Substitutions in a minibinder against Pneumocystis mitochondrial inner membrane protease subunit 2

The target is subunit 2 of the mitochondrial inner membrane protease from Pneumocystis, possibly just one domain of it. Its site combines strands bearing nonpolar side chains with proline-rich loops and scattered charges.

Target sequence: MPRISFIGALVRQTGLFIAWLPVLVFVNDHFVSVGMVEGQSMQPTLNPHVNGLWNDWVLLWRWGLHRRDGTLAIERGQVVMVRSPVEPEAYLAKRVIAVEGDVVQTRSRASVRVKIPKGYIWIEGDEGFRSCDSNTYGAIPTALVEAEITHIIWPWWRIGRVKQGSGRHVRVCPGTVEDLSVSRFRS

Starting binder, 68 residues: MKVHPPGPSKENYVRRVDAVRRHRKAVKNDDPSISPEDREYLKEFFEKNKEGYAKMDKRYEELKAELQ

No binding measurements enter this account; every structure and every effect is a prediction.

The binder begins with a short strand that pairs with the target's backbone at Met36, Glu38 and Tyr91. A loop leads into the binder's first helix, which passes target Arg83 and Glu146, and its second helix runs along target Pro117, Tyr120, Tyr137 and Pro88. Each mutant is made from, and compared with, the best design so far, called the incumbent. Substitutions are always in the binder.

1. Pro8Val is predicted to be neutral. The loop proline rests on target Tyr91, whereas valine only grazes that ring and target Asn28, Asp29 and Arg62. A new hydrogen bond from the backbone of binder Gly7 to target Asn28 may offset the looser packing. The starting design remains the incumbent.

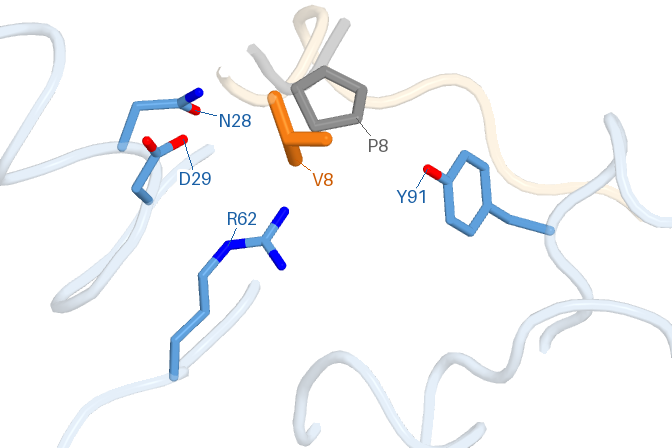
Pro8Val near target Asn28, Asp29, Arg62 and Tyr91, with the old side chain gray, the new one orange and target residues blue. Dashes in these pictures mark polar contacts in a single prediction; the description keeps to bonds found in a majority of the models.

2. Val3Ile leaves predicted affinity about the same. Both branched side chains sit in the binder's strand and pack against target Leu60, Met81 and Ala93. Isoleucine trades side-chain contact with target Val37 and Tyr91 for Leu92 and Ile149, keeping the backbone pairing. This nonpolar pocket seems to accept an extra methylene without rewarding it, and valine stays.

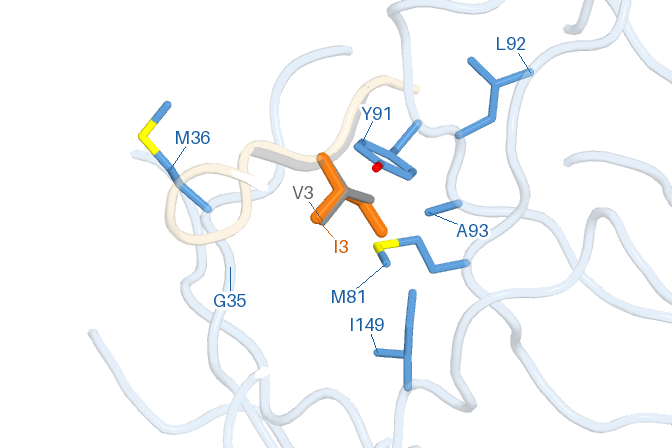
Val3Ile among target Gly35, Met81, Tyr91, Leu92, Ala93 and Ile149.

3. Tyr13Phe, in the first helix, has no appreciable predicted effect. Either ring lies against target Arg83, so the hydroxyl appears dispensable in this pose. Binder Pro6 loses touch with target Asn28, and the incumbent is unchanged.

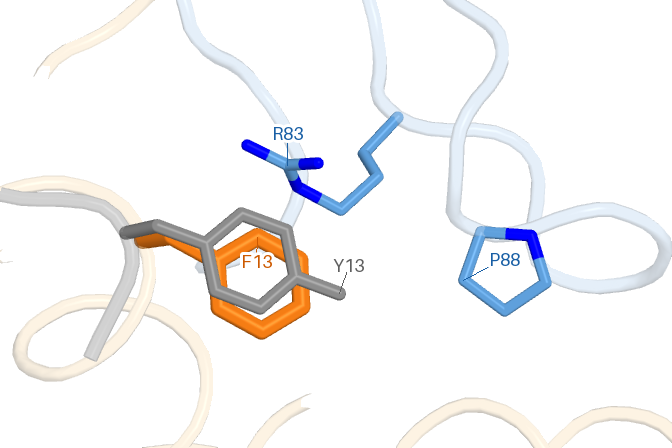
Tyr13Phe beside target Arg83 and Pro88.

4. Met56Ser brings a predicted loss. Methionine reaches from the second helix to target Pro88, a nonpolar contact that a short, polar serine would struggle to supply. The mutant cannot be placed reliably on the target, so this explanation is tentative. Methionine is retained.

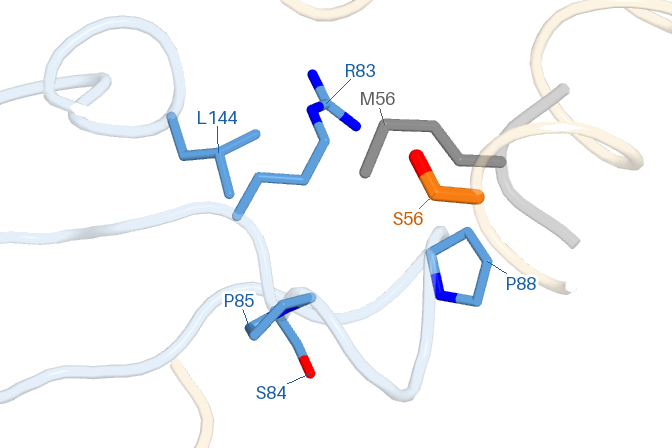
Met56Ser with target Arg83, Pro85, Pro88 and Leu144.

5. For Arg16Lys, the predicted effect is negligible. Lysine preserves both the packing and the salt bridge with target Glu146, suggesting that either long, positive side chain serves here in the first helix. Elsewhere, binder Glu37 loses its salt bridge to target Lys115 and binder Phe45 leaves target Tyr120. Arginine stays.

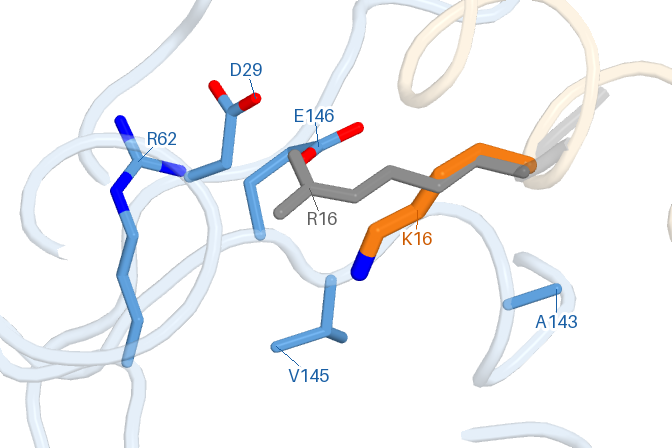
Arg16Lys with target Asp29, Arg62, Val145 and Glu146.

6. Gly7Glu gives a predicted gain. The loop glycine only brushes target Asn28, while glutamate hydrogen-bonds to it through its backbone. Binder Arg16 gains a bond to the backbone of target Val145, although the salt bridges to target Glu87 and Lys115 are absent. A similar Asn28 bond appeared with Pro8Val without predicted benefit, so replacing a flexible glycine may also help by steadying the loop. This mutant becomes the incumbent.

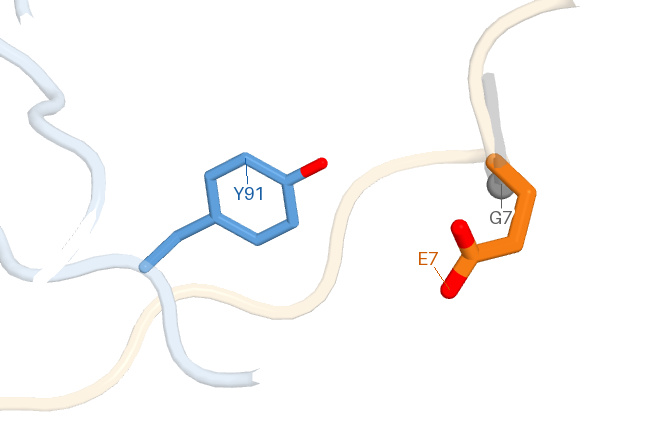
Gly7Glu with target Tyr91.

7. With Val3Tyr, predicted affinity is much lower. Tyrosine still touches target Leu60 and Met81, but loses Val37, Leu92, Ala93 and the backbone pairing with Tyr91. The binder shifts, and its Met1 gives up contacts with target Gly39, Gln40 and Ser41. A pocket that accommodated isoleucine is probably too tight for this ring, and new contacts along the helices do not compensate. Valine is kept.

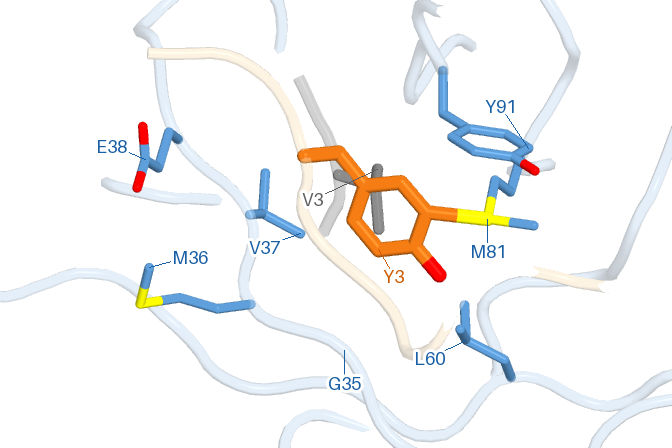
Val3Tyr among target Gly35, Val37, Leu60, Met81 and Tyr91.

8. Glu37Phe produces no real change in predicted affinity. In the incumbent, this second-helix glutamate has no lasting contact with the target, and phenylalanine finds none either. A nonpolar ring presumably offers little without a surface to cover. The substitution is dropped.

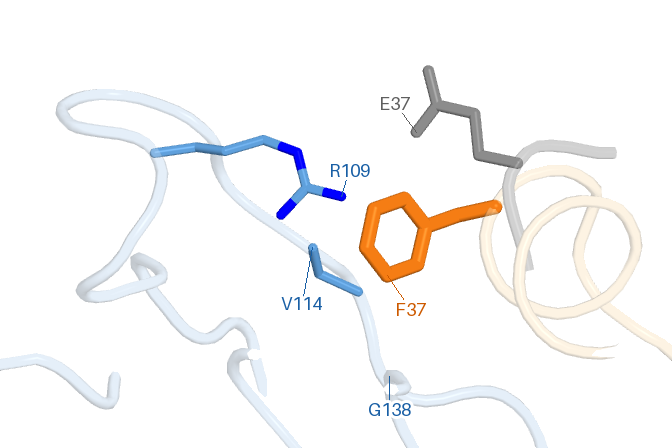
Glu37Phe with target Arg109, Val114 and Gly138, the old binder laid onto the new pose.

9. Arg22Glu is predicted to be beneficial. Neither side chain at this first-helix position makes a steady contact with the target, so contacts do not explain the result. Reversing a charge in a stretch rich in arginine and lysine might ease repulsion within the binder. The incumbent now carries both Glu7 and Glu22.

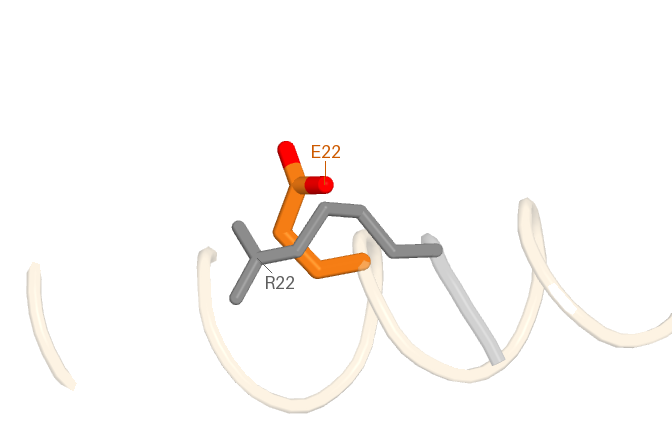
Arg22Glu, with no target residue close enough to be drawn.

10. Lys48Pro comes out neutral in the prediction. The lysine's hydrogen bond to the backbone of target Thr136 disappears, as does that from binder Tyr41 to target Ala139. Meanwhile binder Phe45 gains packing on target Val114 and Trp122, and binder His23 on target Gly119. These contacts may balance the losses, even though proline usually strains a helix. Lysine remains.

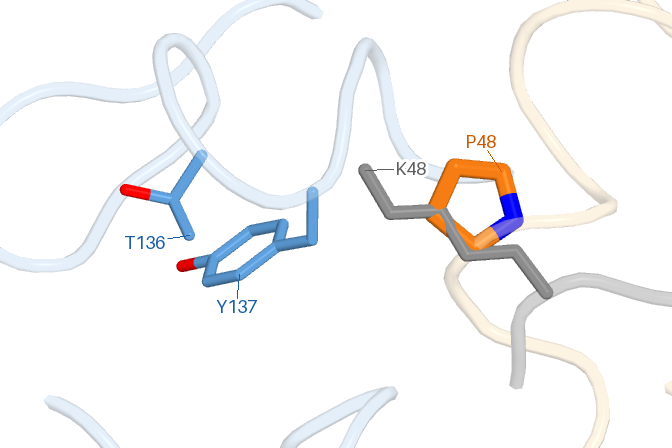
Lys48Pro beside target Thr136 and Tyr137.

11. Together, Tyr13Glu and Tyr53Asn have a negative predicted effect. In the first helix, position 13 exchanges packing and a hydrogen bond with target Glu89 for a salt bridge with Arg83. In the second, asparagine loses the tyrosine's contact with target Pro88. Binder Arg16 also loses its salt bridge to target Glu146, and binder Arg59 approaches the like-charged target Arg83. The new charge pair seems too little to cover these costs, but neither substitution can be blamed alone. Both are discarded.

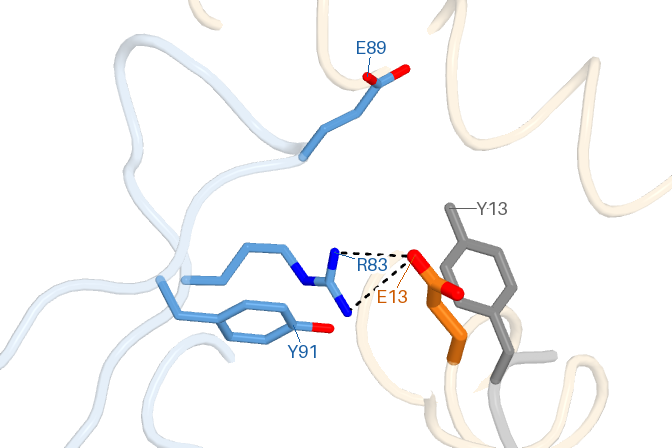
Tyr13Glu with target Arg83, Glu89 and Tyr91.

12. Predicted affinity falls with Val20Trp. Valine in the first helix fits against target Ala143 and Leu144, whereas tryptophan leaves both and lies on Pro141. The large ring probably cannot occupy the same snug position. The incumbent stands.

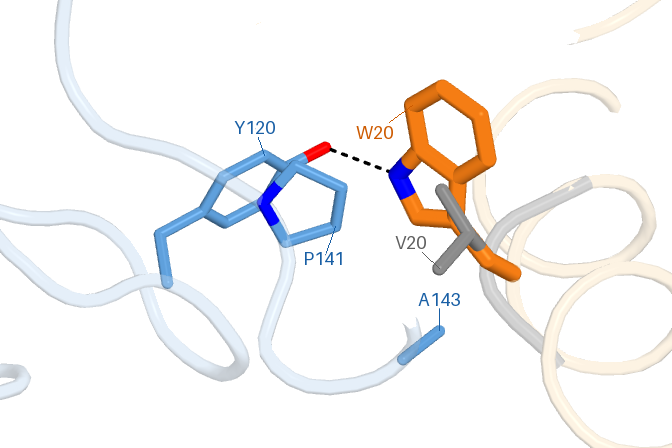
Val20Trp with target Tyr120, Pro141 and Ala143, the old binder laid onto the new pose.

13. Asn49Glu is predicted to be deleterious. The second-helix asparagine lies against target Pro85, and glutamate moves to Tyr137 without making a hydrogen bond or salt bridge. An unpartnered charge may suit this surface less well than a neutral amide, which can also donate a hydrogen bond to the target's backbone, as it did in the starting design. Asparagine is retained.

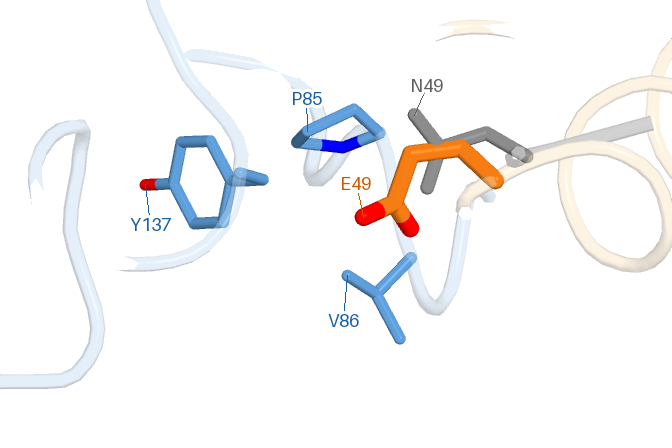
Asn49Glu with target Pro85, Val86 and Tyr137.

14. Combining Val3Trp with Tyr13Asn causes a large predicted loss. Valine had filled the pocket at target Leu60 and Met81, and tyrosine had hydrogen-bonded to target Glu89. No dependable pose emerges, so the new contacts are unknown. Crowding by tryptophan would agree with the Val3Tyr result, but the change at position 13 could contribute too. Neither is carried forward.

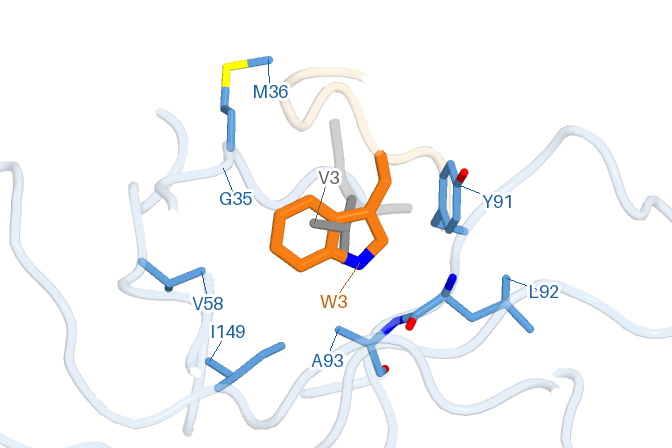
Val3Trp among target Gly35, Val58, Tyr91, Leu92, Ala93 and Ile149.

15. For Leu42Val with Phe45Leu, both in the second helix, the predicted effect is positive. Valine keeps the contacts with target Pro117 and Tyr120, while position 45 moves from target Pro85 and Pro141 to Tyr120 and Gly138. Binder Asn49 now hydrogen-bonds to the backbone of target Tyr137, and binder Asn12 switches from target Asp29 to Glu146. Smaller side chains may let the helix settle better, though this mutant alone cannot separate their effects. Both join the incumbent.

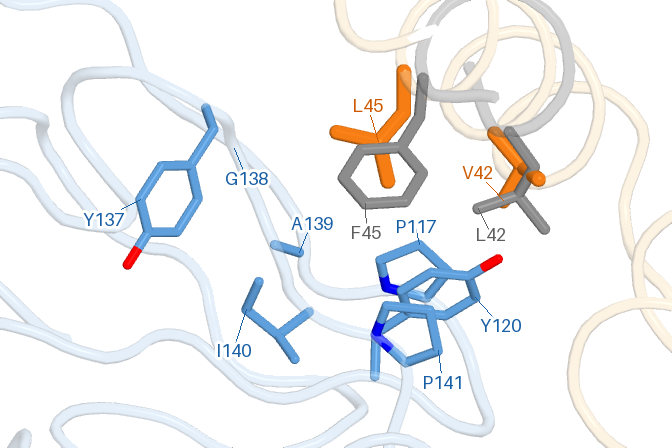
Leu42Val and Phe45Leu with target Pro117, Tyr120, Tyr137, Gly138 and Pro141.

16. The reversal Val42Leu is neutral for predicted affinity. Either aliphatic side chain covers target Pro117 and Tyr120. Since restoring leucine costs nothing apparent, the preceding predicted gain most likely comes from Phe45Leu. The incumbent keeps Val42.

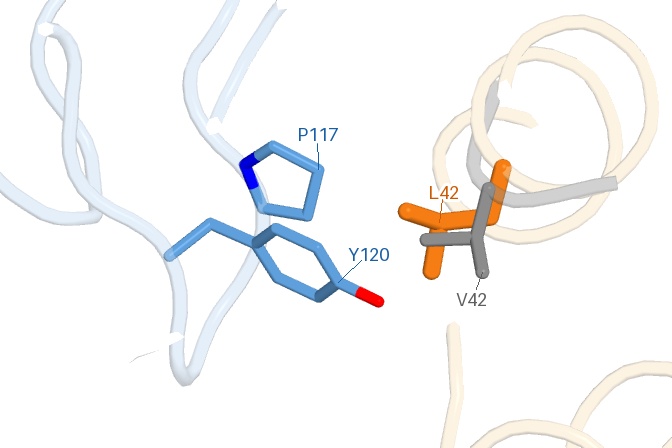
Val42Leu against target Pro117 and Tyr120.

17. Met1Lys lowers predicted affinity. The N-terminal methionine nestles among target Val37, Gly39, Gln40, Met42, Leu46, Asn47 and Ala93, with backbone hydrogen bonds to Ser41 and Ala93. Lysine loses all of these and makes only a backbone bond with target Glu38. Its charged tip is probably unsuited to a pocket lined partly with nonpolar groups. Methionine stays.

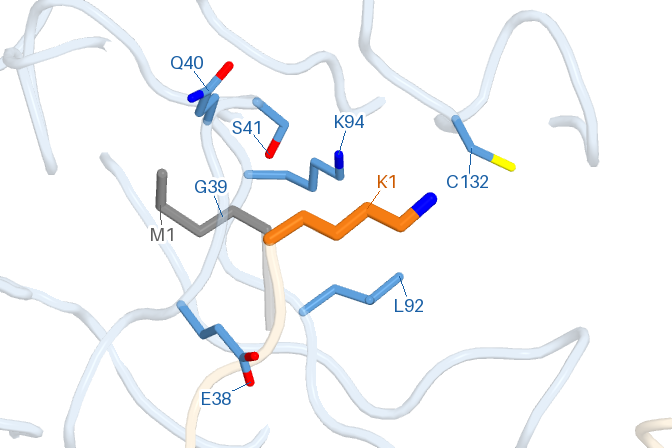
Met1Lys with target Glu38, Gly39, Gln40, Ser41 and Lys94.

18. A predicted loss follows Gly52Lys. The second-helix glycine skims target Pro85, Val86 and Pro88. Lysine packs against Pro88, but the binder shifts: its Pro8, Asn12 and Tyr13 leave target Tyr91, Glu146 and Arg83, and the latter two turn to target Asp29 and Glu89. The helix may need to approach this loop more closely than a long side chain allows. Glycine is kept.

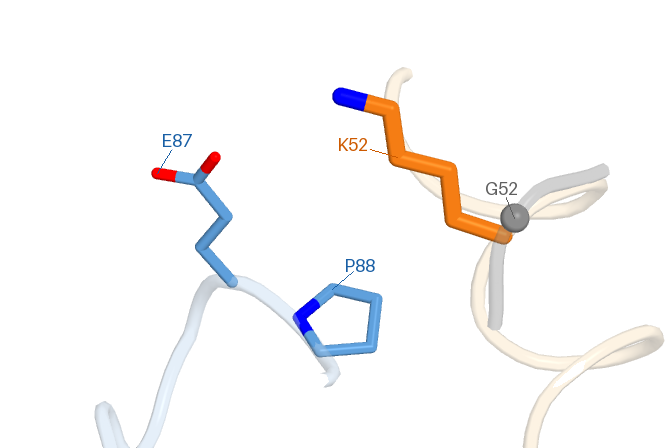
Gly52Lys beside target Glu87 and Pro88, the old binder laid onto the new pose.

The best design overall is that of mutant 15, carrying Gly7Glu, Arg22Glu, Leu42Val and Phe45Leu. Its predicted affinity is much higher than that of the starting binder, and its interface is modelled with confidence.

Final binder: MKVHPPEPSKENYVRRVDAVREHRKAVKNDDPSISPEDREYVKELFEKNKEGYAKMDKRYEELKAELQ

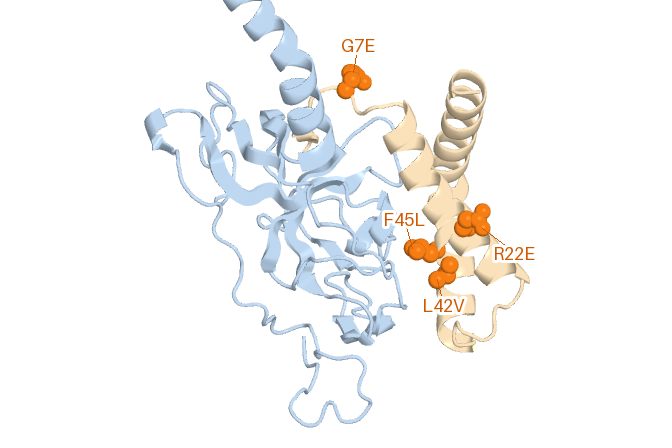
The final complex, with the target pale blue, the binder pale orange and side chains that differ from the start shown as orange spheres.

The predictions favor a binder whose N-terminal strand pairs with the target's backbone, with methionine at position 1 in the pocket around target Met42 and Leu46, and valine or isoleucine at position 3 against target Leu60 and Met81. Along the first helix, they favor a compact nonpolar residue at position 20 against target Leu144, and accept either tyrosine or phenylalanine at 13 beside target Arg83 and either arginine or lysine at 16 beside target Glu146.

In the second helix, the preference is for moderate aliphatic side chains at 42 and 45 over target Pro117, Tyr120 and Gly138, and a neutral amide at 49 by target Tyr137. Next to the loop holding target Pro88, glycine at 52 and methionine at 56 are preferred. Glutamate is favored at binder positions 7 and 22, for reasons the contacts leave uncertain.

The predictions argue against bulky rings at binder positions 3 and 20, lysine at 1 or 52, a negative charge at 49 and, less certainly, a small polar residue at 56.